Nanobody variants against the very short patch repair endonuclease

The starting design was a nanobody (VHH) that sat across a helix of the very short patch repair endonuclease from Pseudomonadota and reached an adjoining loop and strand.

Target sequence: MADIVDRATRSRMMAGIRGKDTKPEKLVRKLLHAKGYRFRFRHRSLSFRPDLVLAKHNLVVFVHGCFWHRHGGCRYATTPASRREQWLEKFARNVERDSRQIAEARRLGWRVLVIWECGVRHHADRLEELVELIEGGQTSMEWPSKPPRGALPPERCDRQHPLRLARCRR

Starting binder sequence: QLQLVESGGGLVQAGGSLRLSCTASGSTYHMGWFRQGPGKEREFVAYIFAGGNDIYYADSVKGRFTISRDNAKNTLYLQMNSLKSEDTAVYYCAAGPAGWFWEFVWGKGTRVTVSS

Numbering is sequential along each chain and follows no antibody scheme. The binder's CDR2 and nearby framework lay along the target helix from Arg84 to Glu96. CDR1 met the target loop from Arg70 to Gly73, while CDR3 spanned the far end of the helix and the target strand from Ser140 to Glu142. All structures and effects on binding were computed, with a score for the interface standing in for experiment. Each mutant was made from, and compared with, the best design so far, called the incumbent.

1. His30→Arg in CDR1 lowered predicted affinity and was not kept. The histidine had rested against target Arg70 and hydrogen-bonded to its backbone, whereas the mutant could not be placed reliably. A long, positive side chain may fit poorly beside another arginine.

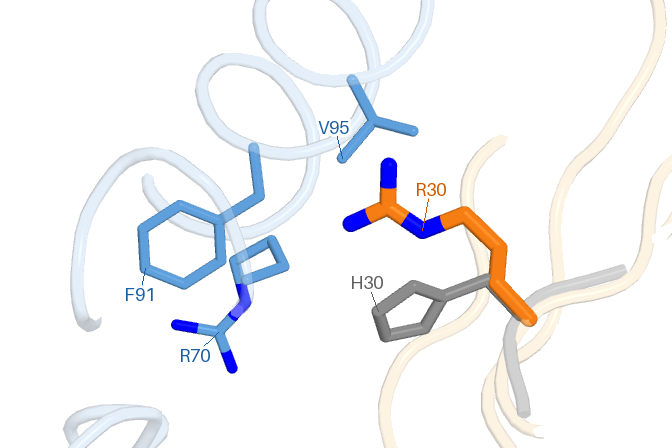
His30→Arg overlaid on the incumbent's pose, with the old side chain gray, the new one orange, and target Arg70, Phe91 and Val95 blue. Here and below, any dashes link polar atoms that lie close in one sampled model; only those that persist from model to model count as bonds in the text.

2. Gly99→Phe in CDR3 came out behind in the prediction. The glycine had no consistent target contact, and the mutant's placement was uncertain, so contacts did not explain the result. A large ring may have crowded the loop or restricted a backbone shape that glycine allows.

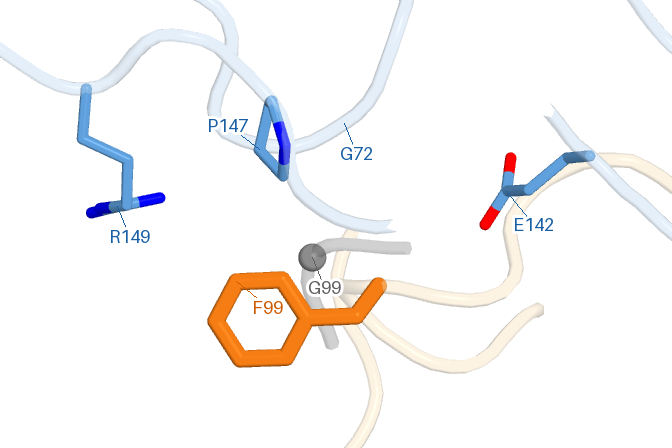
Gly99→Phe, with target Gly72, Glu142, Pro147 and Arg149.

3. Tyr29→Thr in CDR1 left predicted affinity about the same. The tyrosine had lain against target Gly72 and Gly73. That contact may have contributed little, although the lack of a dependable pose for the mutant left this in doubt. The incumbent kept Tyr29.

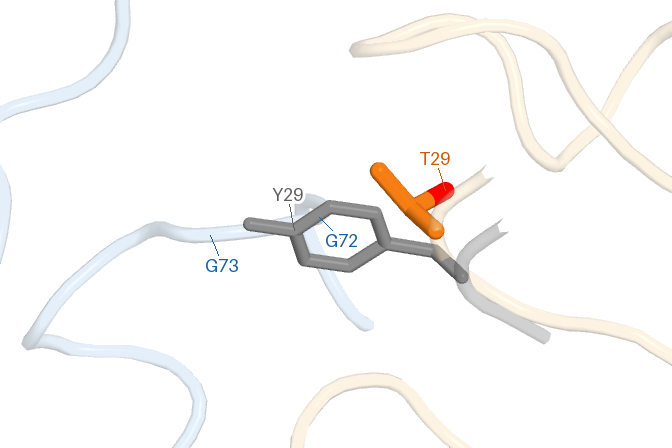
Tyr29→Thr, with target Gly72 and Gly73.

4. Ala50→Thr in CDR2, with Trp100→Asn and Phe101→Asn in CDR3, was superior by the score, and this mutant became the incumbent. Binder Thr50 brushed target Gly72 and Gly73, where alanine had made no regular contact. Binder Trp100 had only grazed target Glu142 and Ser145; Asn100 made a backbone hydrogen bond to Glu142, a role previously held by binder Phe101. Asn101 lightly touched target His71, Gly72, Trp116 and Glu142. Smaller polar side chains may have let CDR3 settle better on this largely polar surface, but no one edit could be given the credit.

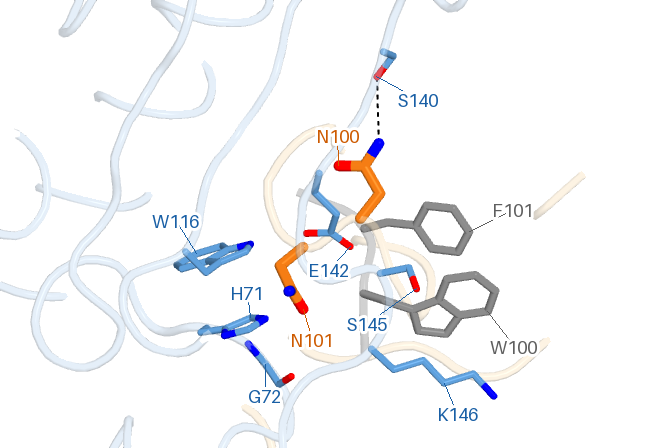
Phe101→Asn and Trp100→Asn, with target His71, Gly72, Trp116, Ser140, Glu142 and Ser145.

5. With Asn100→Asp, predicted affinity decreased sharply. The asparagine had bonded through its backbone to target Glu142, and no convincing pose emerged with aspartate. The two side chains are nearly the same size, so the likely cause was a new negative charge close to the target's glutamate.

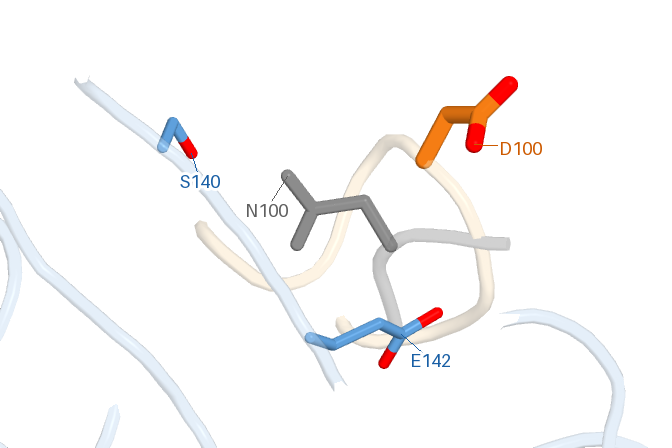
Asn100→Asp, with target Ser140 and Glu142.

6. The mutant combining Thr50→Asn, Tyr56→Arg and Trp102→Tyr was far inferior by the score. In the incumbent, Thr50 skimmed the target loop and Tyr56 covered target Leu88, Glu89 and Ala92. Binder Trp102 nestled among target His69, Arg70, Val95 and Trp116, with a hydrogen bond to the His69 backbone. The mutant had no trustworthy placement. Disturbing two well-packed aromatic residues was a plausible cause, though their effects were not separated.

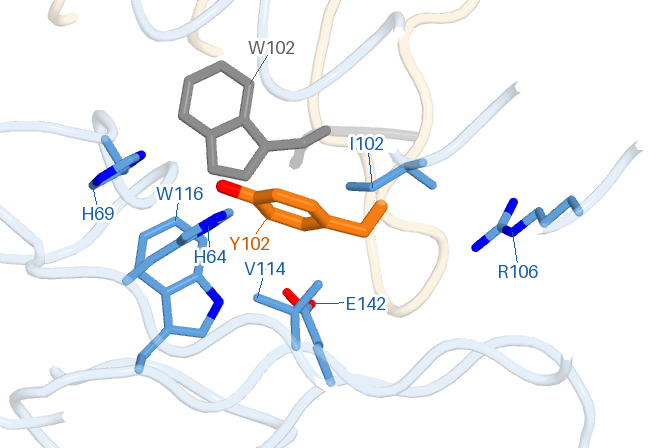
Trp102→Tyr, with target His69, Ile102, Trp116 and Glu142.

7. Ile55→Val, Gly99→Ala and Glu103→Leu together had a strongly negative predicted effect. Binder Ile55 had made only glancing contact with target Leu88, as had binder Gly99 with target Glu142 and Ser145. Glu103 in CDR3, however, had formed a salt bridge with target Arg106 and a hydrogen bond to target Ser140. Leucine's side chain can make neither, which made that edit the leading suspect, but it was not tried alone and the mutant's pose was unresolved.

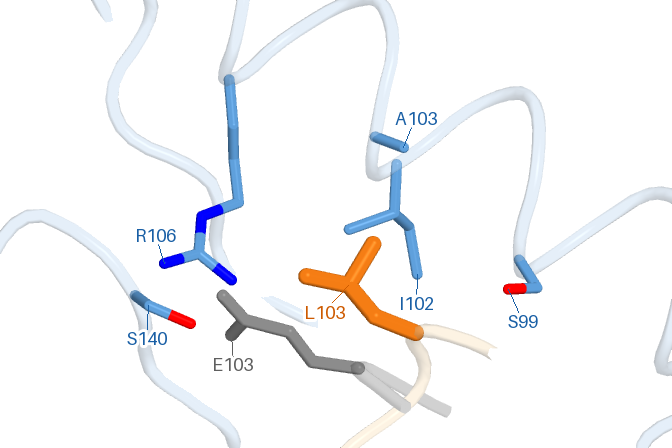
Glu103→Leu, with target Ser99, Ile102, Ala103, Arg106 and Ser140.

8. Predicted affinity was much lower with Phe49→Gly in CDR2. The phenyl ring had fitted against target Arg70, Leu88, Phe91 and Ala92, bridging loop and helix. Without it, the binder could not be positioned with confidence. Glycine probably left this mostly hydrophobic patch unfilled, and may also have loosened CDR2.

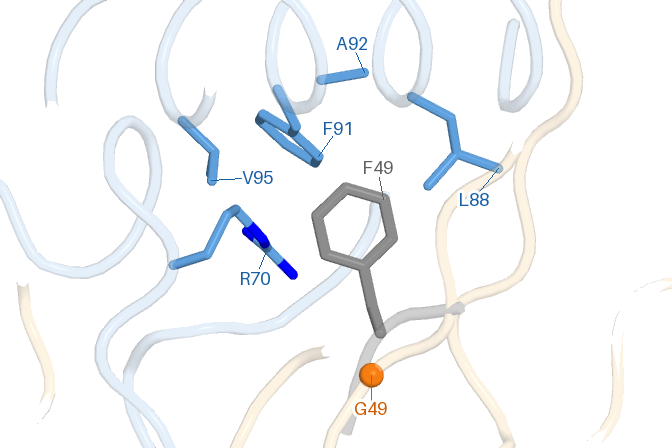
Phe49→Gly, with target Arg70, Leu88, Phe91, Ala92 and Val95.

9. Asn101→Asp came out far behind in the prediction. The asparagine had only lightly touched target His71, Gly72, Trp116 and Glu142, too little to explain so large a loss, and the mutant gave no reliable pose. As at binder position 100, repulsion from target Glu142 was a reasonable inference, since charges interact without close packing.

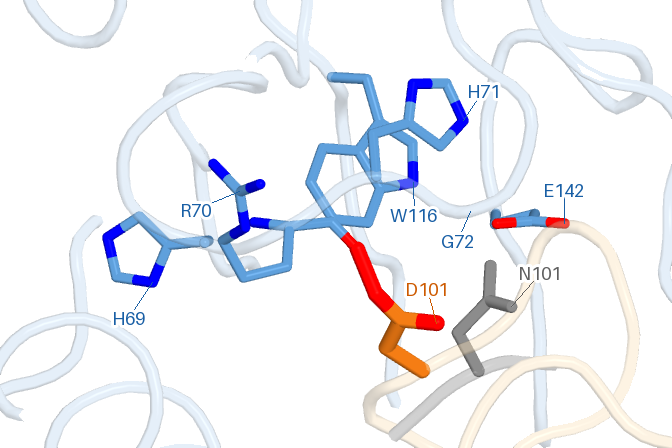
Asn101→Asp, with target His71, Gly72, Trp116 and Glu142.

10. Asp54→Arg, Asn100→Gln and Trp102→Gln greatly decreased predicted affinity. Asp54 in CDR2 had formed a salt bridge with target Arg84, hydrogen-bonded to target Thr79 and leaned on target Leu88. Arginine reversed that charge. The glutamines lengthened the residue bonded to target Glu142 and removed the indole that had met target His69, Arg70, Val95 and Trp116. Any of these could have mattered, and the mutant's own contacts could not be established.

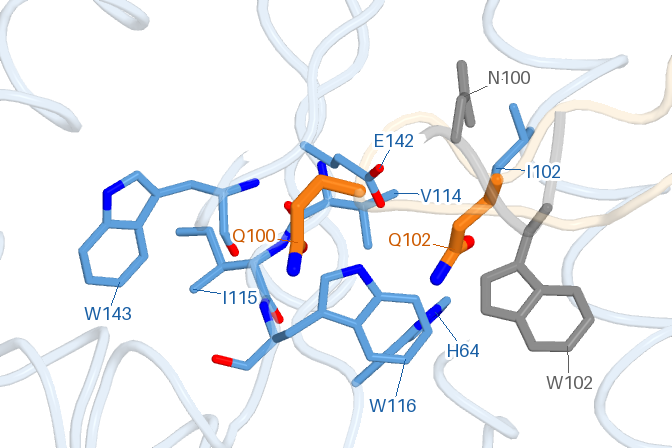
Trp102→Gln and Asn100→Gln overlaid on the incumbent's pose, with target His64, Ile102, Trp116 and Glu142.

11. Tyr56→Trp, at the end of CDR2, increased predicted affinity and was carried forward. Tyrosine had lain on target Leu88, Glu89 and Ala92. Tryptophan kept the packing against Glu89 and Ala92 and added a hydrogen bond to Glu89, while framework Phe44 of the binder gained contact with target Glu96. The indole offers a broad face and a hydrogen-bond donor, which may suit a helix surface that mixes nonpolar and acidic groups.

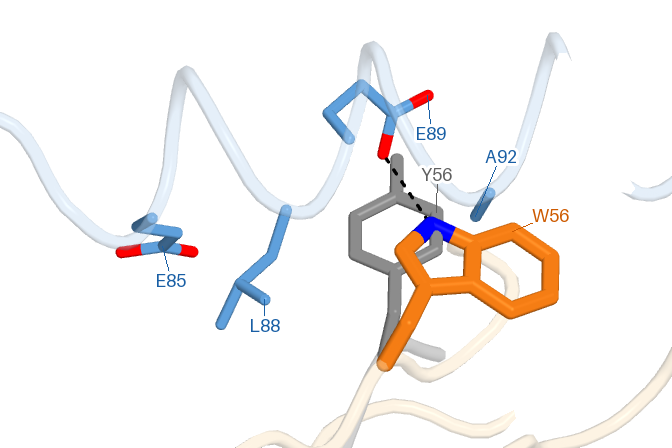
Tyr56→Trp, with target Glu85, Leu88, Glu89 and Ala92.

12. With Tyr29→Thr, Tyr47→Leu and Phe104→Met, the mutant was markedly inferior by the score. Binder Tyr29 had met target Gly72 and Gly73, while binder Tyr47 and Phe104 had rested on target Val95 and Ser99 respectively. No dependable pose was found after the changes. Because Tyr29→Thr alone had been about neutral in the starting design, the loss more likely came from replacing one or both helix-facing rings with nonaromatic side chains.

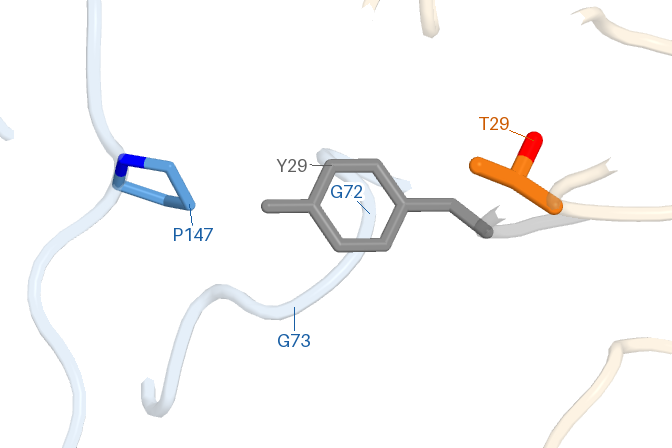
Tyr29→Thr, with target Gly72, Gly73 and Pro147.

13. Gly51→Thr in CDR2 came out about level in the prediction. Neither residue made a lasting contact with the target, so the position apparently had room for a small side chain that added nothing to the interface. The incumbent retained glycine.

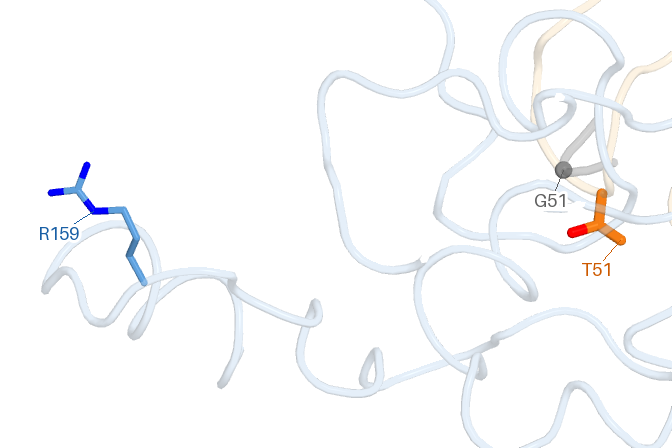
Gly51→Thr, with target Arg159.

14. For Thr28→Arg in CDR1, with Asn53→Gly and Ile55→Arg in CDR2, predicted affinity was far lower. Binder Thr28 had no regular target contact, and Asn53 and Ile55 only brushed target Arg84 and Leu88 respectively. These slight contacts did not account for the result, and the mutant's placement was unclear. Extra positive charge near the target's arginines, or a change in CDR2 shape, might have been responsible.

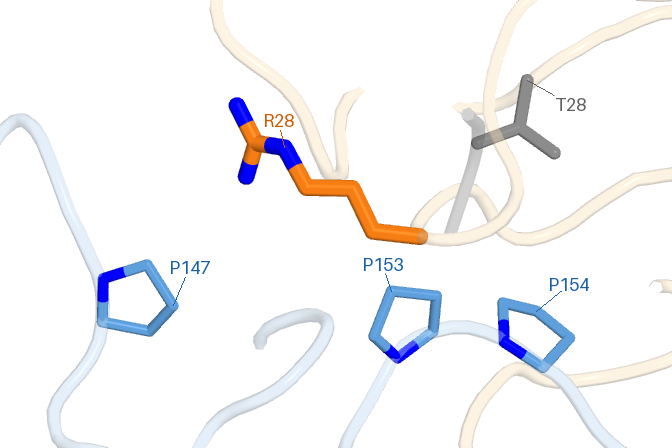
Thr28→Arg overlaid on the incumbent's pose, with target Pro147, Pro153 and Pro154.

15. The predicted effect of Asp54→Leu was large and negative. Leucine resembles aspartate in its branching, but could supply neither the salt bridge to target Arg84 nor a side-chain hydrogen bond to target Thr79. The mutant could not be placed reliably. This isolated edit suggested that the site depended on the carboxylate, despite the nonpolar target Leu88 nearby.

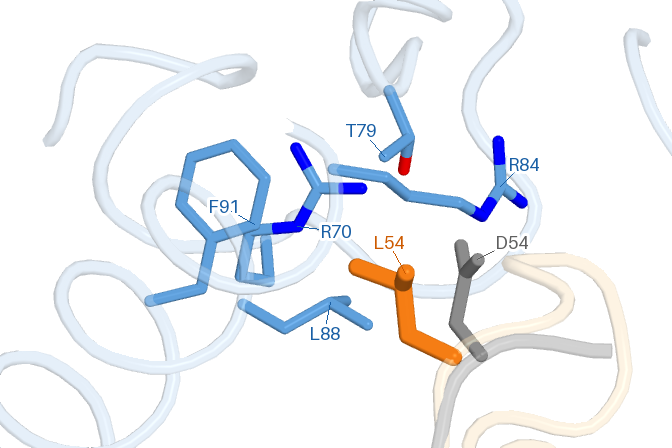
Asp54→Leu overlaid on the incumbent's pose, with target Arg70, Thr79, Arg84 and Leu88.

16. Gly96→Ile, near the start of CDR3, came out far ahead in the prediction and was kept. Glycine had made no consistent contact, whereas isoleucine pressed against target Val95. The pose also shifted: binder His30 gained contact with target Val95, binder Tyr47 with target Ala92, and binder Thr50 with target Gly72. In exchange, binder Tyr29 left target Gly73, and binder Trp56 lost its hydrogen bond to target Glu89. Fuller hydrophobic packing around the middle of the helix probably outweighed those losses.

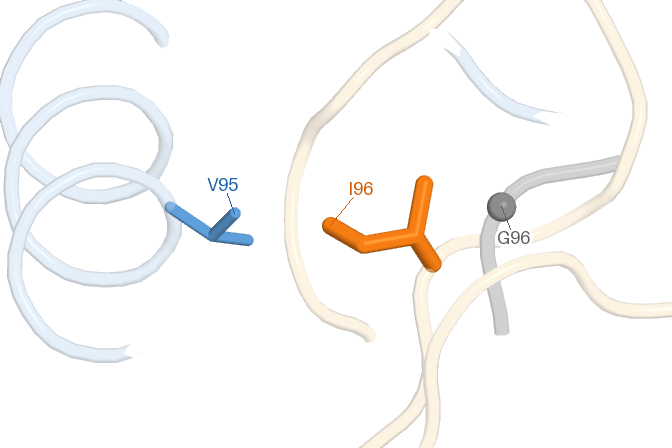
Gly96→Ile, with target Val95.

Mutant 16 ranked best overall, with a confidently modelled interface and far higher predicted affinity than the starting design. It carried Ala50→Thr, Tyr56→Trp, Gly96→Ile, Trp100→Asn and Phe101→Asn.

Final binder sequence: QLQLVESGGGLVQAGGSLRLSCTASGSTYHMGWFRQGPGKEREFVAYIFTGGNDIWYADSVKGRFTISRDNAKNTLYLQMNSLKSEDTAVYYCAAIPAGNNWEFVWGKGTRVTVSS

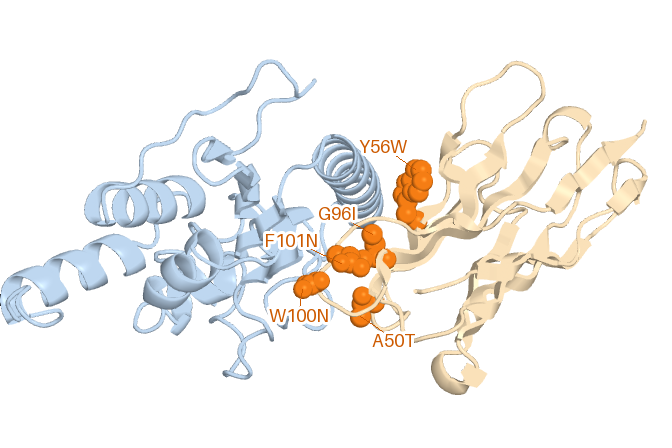
The whole final complex, with the target pale blue, the binder pale orange, and side chains that differ from the start as orange spheres.

The predictions favored a binder that covered the target helix with aromatic and aliphatic side chains. The clearest cases were binder Phe49 against target Leu88, Phe91 and Ala92, binder Trp56 over target Leu88, Glu89 and Ala92, and binder Ile96 on target Val95. Rings at binder positions 47, 102 and 104 also appeared useful, though that evidence came only from combined edits.

Around this core, the predictions favored matching the target's charges. Binder Asp54 paired with target Arg70 and Arg84 in the final model, and binder Glu103, never edited alone, paired with target Arg106. Near target Ser140 and Glu142, neutral asparagine was much preferred to aspartate at binder positions 100 and 101. The binder changes to avoid, by these predictions, were an acid at either of those positions, loss of the ring at 49 or the carboxylate at 54, arginine at 30 and a bulky ring at 99.